Biochemist: The target is the FAD assembly factor SdhE from an unclassified Sandarakinorhabdus: MSHDHRLRRLNFRAWHRGTKEADLLIGGFATRYAAGWNDAELRWFEAILDEQDVDVMGWAFGTIAVPPAFQGPLMDDLKKLDYVAVAMR

The starting binder is a nanobody: QVQLVESGGGLVQAGGSLRLSCAASGLNGIILVAGWFRQAPGKEREFVAAINVEGGTKYADSVKGRFTISRDNSKNTQYLQMNSLKPEDTAVYYCAAFTLLLSGGGLARLYWGQGTQVTVSS

In silico complex, binder last:
């Protein structure tokens, strides 16, 4: 699978979570950051996309403790929520 | 039921100022991100300004230095101070709030206001 195909697929998955709020958070995050990700960062985000949206959002909001496997700089960026406003429509 | 209500719009001469307010009523929760958007006739809605719960701000390039967003968490109210207004700022201004609802175990909800007209005459 080409890098471009992988990015298009993850962007589609990120923006089709099934609620506006999850789309904004997860899709908005991908829109803001994904173009610059290396392979390890892409794998991290693909693993996030496999998790339940309620958990991902709880981690981002700080209402659910982040599992050690997901801790790190990308989770810190997700918690900033600075990408949500620009993605609002 | 949560409602966002904008106020403070109106007619103003170029170079003038307006202060928009947006009050959230009925919210049992936290506004994580508050924002202002605008839509001129025949155009798509565009981002104007946003402020997060920690006070970090973001502005569209067209308004930087002229507009200031702020919030009063005790009143669930956000404000847009618009200075040095130009005819191209003419639009319906909408507030939005991305919220965390306490009554839903951390459920996020996006709310929009009804819009307030701002008209800047030359």
């Amino acid at each position: 699978m080409s890098h471009d195909h992988r990015l298009r697929r993850l962007n589609f998955r990120a923006w089709h979570r099934g609620t506006k709020e999850a789309d904004l958070l997860i899709g908005g995050f991908a829109t803001r950051y994904a173009a610059g990700w290396n392979d390890a960062e892409l794998r991290w985000f693909e693993a996030i996309l496999d998790e339940q949206d309620v958990d991902v959002m709880g981690w981002a909001f700080g209402t659910i403790a982040v599992p050690p496997a997901f801790q790190g700089p990308l989770m810190d960026d997700l918690k900033k929520l600075d990408y949500v406003a620009v993605a609002m429509r | 039921q949560v409602q966002l209500v904008e106020s403070g719009g109106g007619l103003v001469q170029a170079g003038g100022s307006l202060r928009l307010s947006c009050a959230a009523s009925g919210l049992n929760g936290i506004i994580l991100v508050a924002g202002w958007f605008r839509q001129a006739p025949g155009k798509e809605r565009e981002f104007v300004a946003a402020i997060n719960v920690e006070g970090g701000t973001k502005y569209a390039d067209s308004v930087k230095g002229r507009f200031t967003i702020s919030r009063d968490n005790s009143k669930n109210t956000q404000y847009l101070q618009m200075n040095s207004l130009k005819p191209e700022d003419t639009a319906v201004y909408y507030c939005a709030a991305f919220t965390l609802l306490l009554s839903g175990g951390g459920l996020a909800r996006l709310y929009w206001g009804q819009g307030t007209q701002v008209t800047v005459s030359s």

How does it sit?

Structural biologist: All structures and binding effects here are computed, not measured, and numbering is sequential along each chain. The binder's CDR3 lies across target E21, F61, V84 and M88. Its CDR1 meets F61, L81 and A85, CDR2 reaches V86, and framework aromatics rest against A85, M88 and R89. This design is our first reference.

Biochemist: Does the binder's R109N mutation, in CDR3, enhance binding?

Structural biologist: No, it is predicted to reduce it. R109 only grazes target E21, yet with asparagine the binder cannot be placed reliably. Its positive charge near that glutamate may matter.

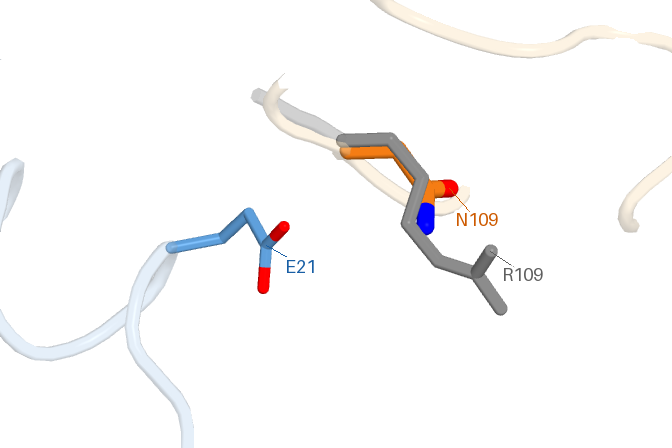
R109N near target E21, with the old side chain gray, the new one orange and the target blue. Here and below, any dashes link polar atoms that lie close in one sampled model; the discussion ignores those that don't recur across predictions.

Biochemist: Is L32I, in CDR1, beneficial, detrimental or neutral?

Structural biologist: Neutral, by prediction. Leucine touches target F61 and L81, while isoleucine keeps only F61, which apparently suffices for an equally large hydrophobic residue.

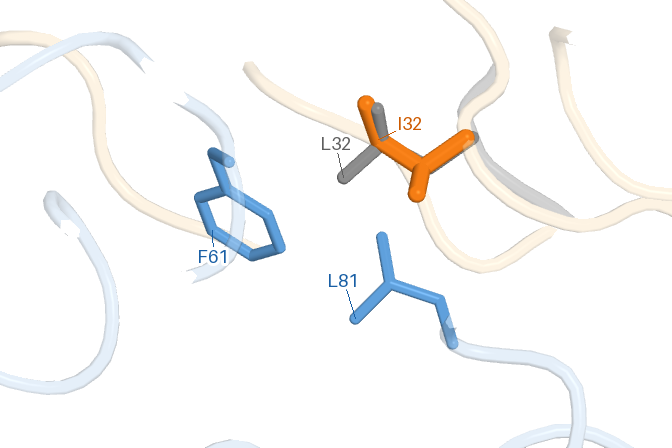
L32I with target F61 and L81.

Biochemist: Is L32Y expected to enhance or reduce affinity?

Structural biologist: It is expected to do neither. Tyrosine keeps both of leucine's contacts and hydrogen-bonds to the backbone of target F61, perhaps only replacing a bond to water. L32 stays.

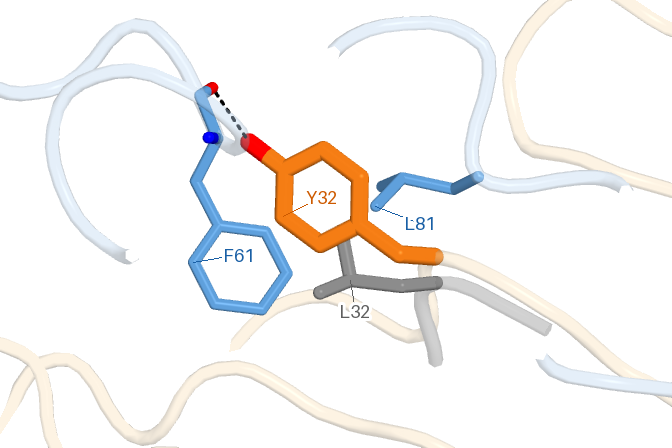
L32Y beside target F61 and L81.

Biochemist: Does L110F, in CDR3, show enhanced affinity over the reference?

Structural biologist: No, predicted affinity is greatly diminished. L110 lies against target M88 and makes a backbone hydrogen bond to E21. The mutant has no dependable binding mode, possibly because the ring is too bulky.

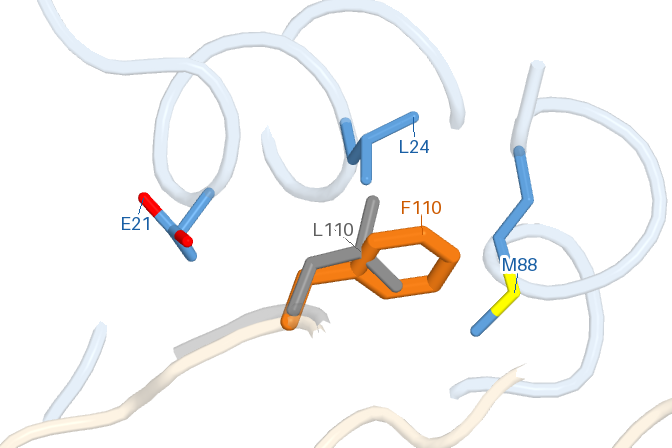
L110F overlaid on the reference pose, with target E21, L24 and M88.

Biochemist: Suppose S103G were present in CDR3. Would the binder be poorer?

Structural biologist: No, it is modelled as about as good as before. Neither residue keeps a lasting hold on the target. Binder R109 gains a salt bridge to target E21, without a net benefit, so S103 stays.

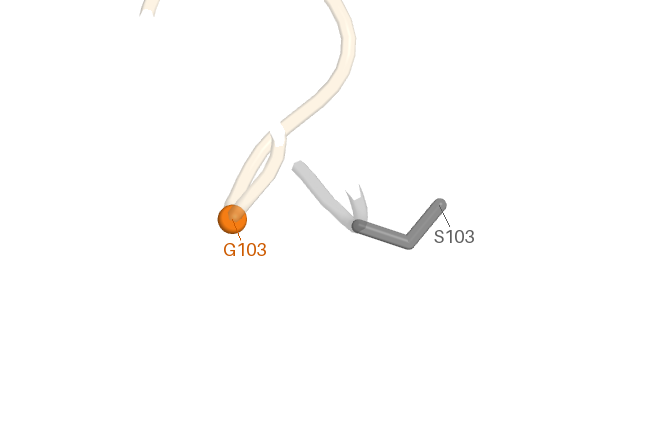
S103G, with no target residue close enough to draw.

Biochemist: I only have budget for improvements. Does A96M, at the base of CDR3, qualify?

Structural biologist: It doesn't; predicted binding drops sharply. Alanine just brushes target M88, and methionine leaves the docking uncertain. A long side chain may crowd that spot.

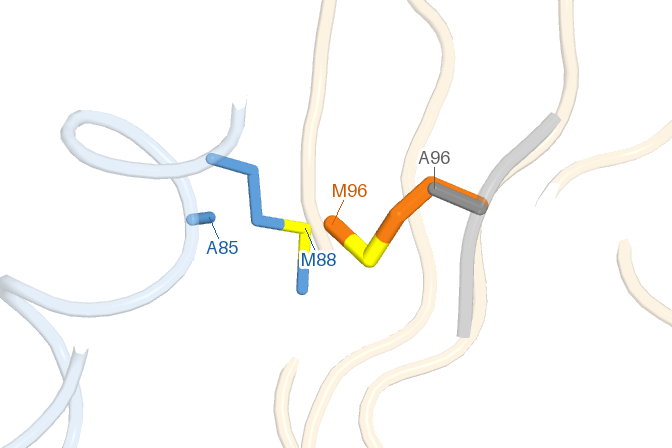
A96M overlaid on the reference pose, with target A85 and M88.

Biochemist: Does F98S, in CDR3, enhance binding?

Structural biologist: No, the computed binding is far weaker. The ring nestles among target E21, F61, V84 and M88. Small, polar serine probably leaves that space unfilled, and no convincing complex emerges.

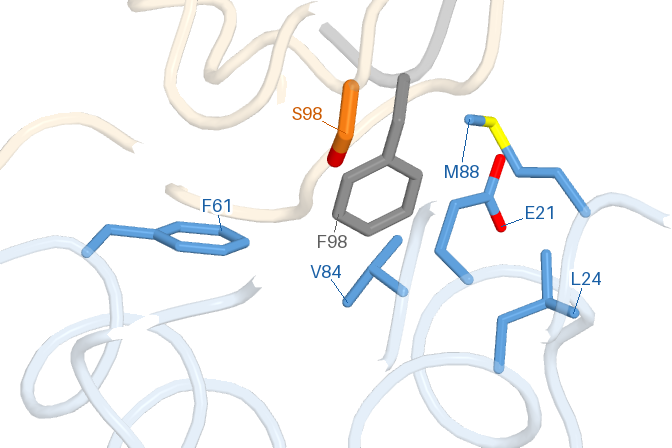
F98S among target E21, L24, F61, V84 and M88.

Biochemist: Which label fits L110N: beneficial, detrimental or neutral?

Structural biologist: Strongly detrimental in the prediction, with the binder's placement unresolved. Asparagine could still offer its backbone to target E21, but not leucine's greasy surface to M88. Together with L110F, this suggests that both shape and hydrophobicity count.

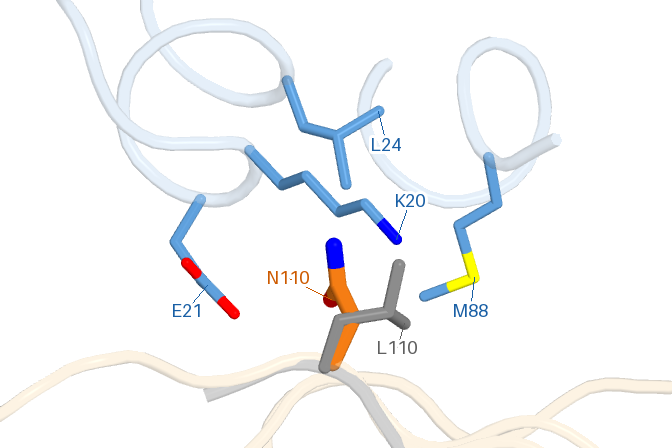
L110N overlaid on the reference pose, with target K20, E21, L24 and M88.

Biochemist: Should F98G enhance or reduce affinity?

Structural biologist: It is expected to reduce it greatly, and the binder finds no settled position. Glycine removes the side chain that spans target F61, V84 and M88, and may also loosen CDR3.

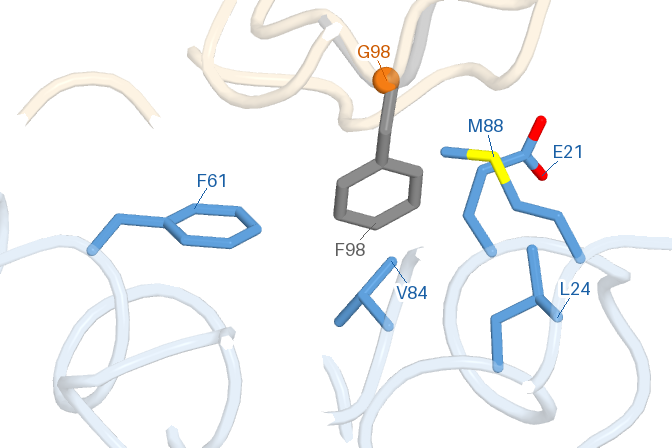
F98G overlaid on the reference pose, with target E21, L24, F61, V84 and M88.

Biochemist: Does N52T, in CDR2, bind more tightly than the reference?

Structural biologist: Yes, predicted affinity is greatly enhanced. Asparagine only skims target K80, whereas threonine sits against D82 in the neighboring loop. Its compact, branched shape may fit better, though that contact hardly explains so large a gain. This mutant becomes the reference.

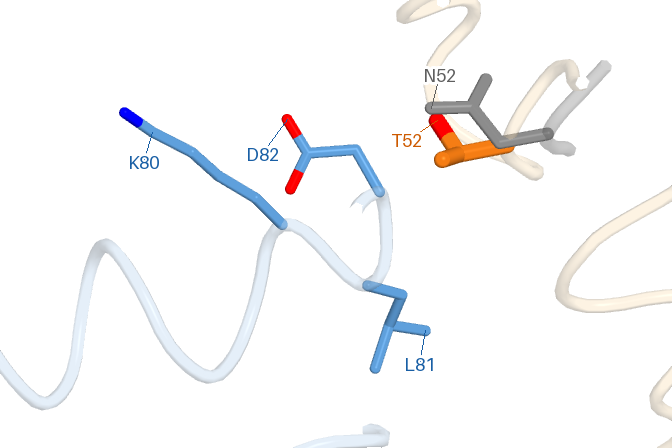
N52T near target K80, L81 and D82.

Biochemist: Suppose we add F98N. Would the binder be poorer?

Structural biologist: Yes, far poorer by prediction, with no trustworthy arrangement of the complex. An amide is probably too small and polar to replace the ring against target F61, V84 and M88.

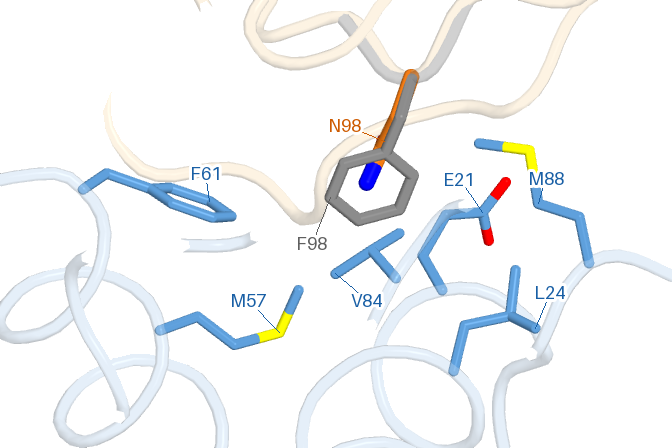
F98N overlaid on the reference pose, with target E21, L24, M57, F61, V84 and M88.

Biochemist: Does V33I, in CDR1, qualify for my budget?

Structural biologist: It doesn't; modelled binding goes down. Valine contacts target L81 and A85, while isoleucine keeps L81 but trades A85 for V84. Binder K58 also ceases to lie near the like-charged target R32, yet that brings no rescue. The extra carbon may spoil a close fit.

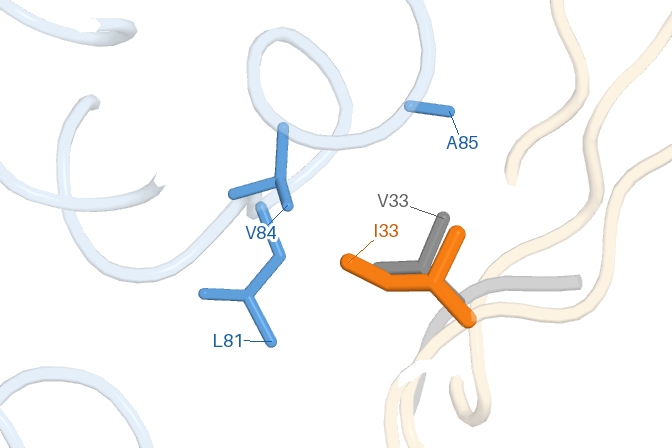
V33I with target L81, V84 and A85.

Biochemist: Does F98Y enhance binding?

Structural biologist: Yes, it is predicted to. Tyrosine retains the ring's contacts with target E21, F61, V84 and M88, reaches L24 and hydrogen-bonds to the E21 backbone. Binder K58 meanwhile shifts from target V86 to D82. The likely advantage is a polar anchor added without sacrificing the ring. The reference is now N52T+F98Y.

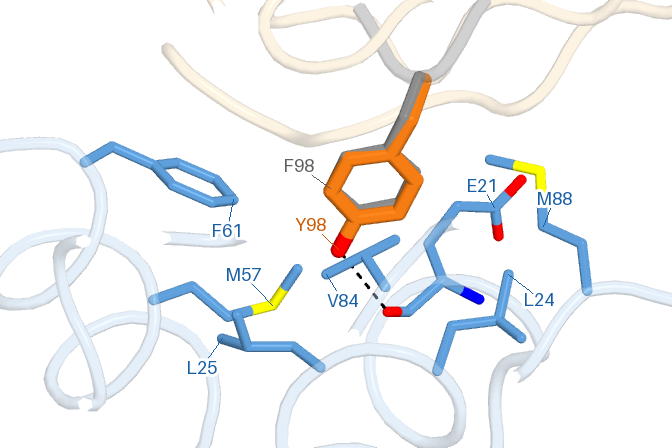
F98Y among target E21, L24, F61, V84 and M88.

Biochemist: How would you label L32S?

Structural biologist: Strongly detrimental, as computed. Serine still touches target F61 but loses L81. Isoleucine also loses L81, harmlessly, on the earlier reference, so the likelier cause is the loss of nonpolar bulk.

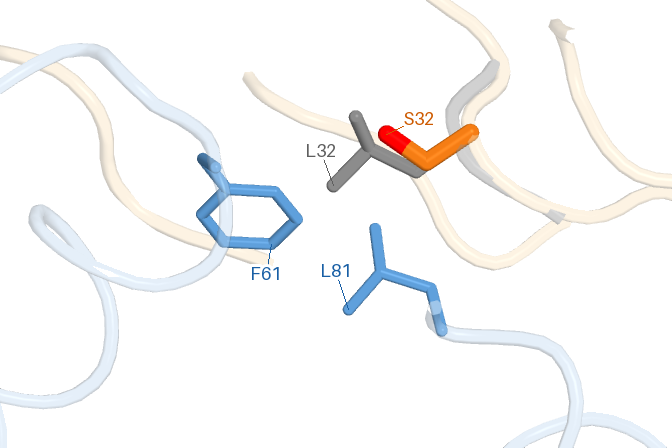
L32S with target F61 and L81.

Biochemist: Is V33P likely to raise or lower affinity?

Structural biologist: It is expected to lower it greatly. Valine's fit against target L81 and A85 gives way to an ill-defined complex. Proline restricts the backbone and lacks an amide hydrogen, so it may distort CDR1.

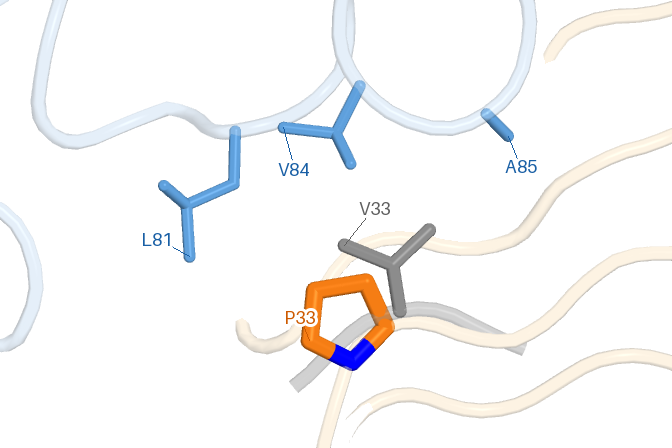
V33P overlaid on the reference pose, with target L81, V84 and A85.

Biochemist: Does R109I improve on the reference's affinity?

Structural biologist: No, predicted affinity is much diminished. In this reference R109 forms a salt bridge with target E21. Isoleucine cannot, and the binder's position becomes uncertain. Both neutral replacements do worse, which suggests that the charge helps.

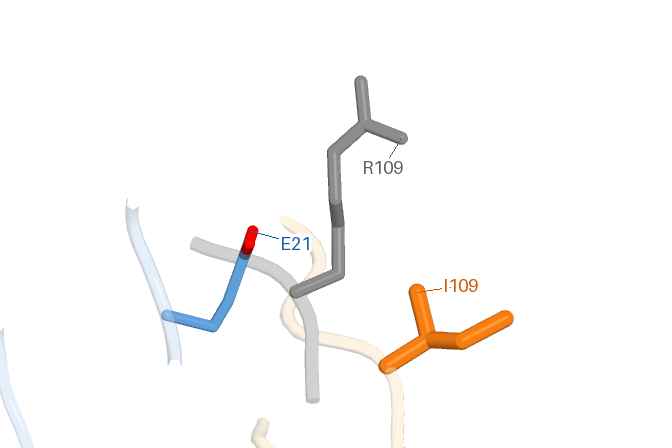
R109I near target E21.

Biochemist: Which design is best overall?

Structural biologist: N52T+F98Y, predicted to bind far better than the start, with a confidently modelled interface: QVQLVESGGGLVQAGGSLRLSCAASGLNGIILVAGWFRQAPGKEREFVAAITVEGGTKYADSVKGRFTISRDNSKNTQYLQMNSLKPEDTAVYYCAAYTLLLSGGGLARLYWGQGTQVTVSS

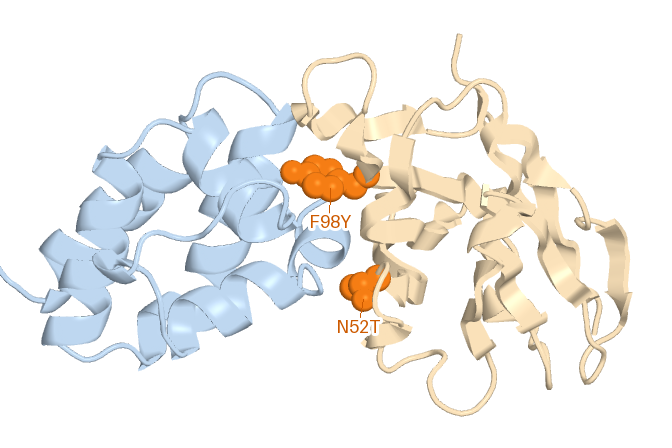
The final complex, with the target pale blue, the binder pale orange and the N52T and F98Y side chains as orange spheres.

Biochemist: So what does this target want from a binder?

Structural biologist: The predictions favor hydrophobic cover over target F61, L81, V84, A85 and M88, with polar partners for E21. On the binder, that means an aromatic at 98, preferably tyrosine, plus arginine at 109 and leucine at 110. They also favor threonine at 52 against target D82, valine at 33 and a small residue at 96. Position 32 accepts leucine, isoleucine or tyrosine, and 103 tolerates glycine.

They argue against small side chains at 32 or 98, phenylalanine or asparagine at 110, methionine at 96, isoleucine or proline at 33, and removing the charge at 109.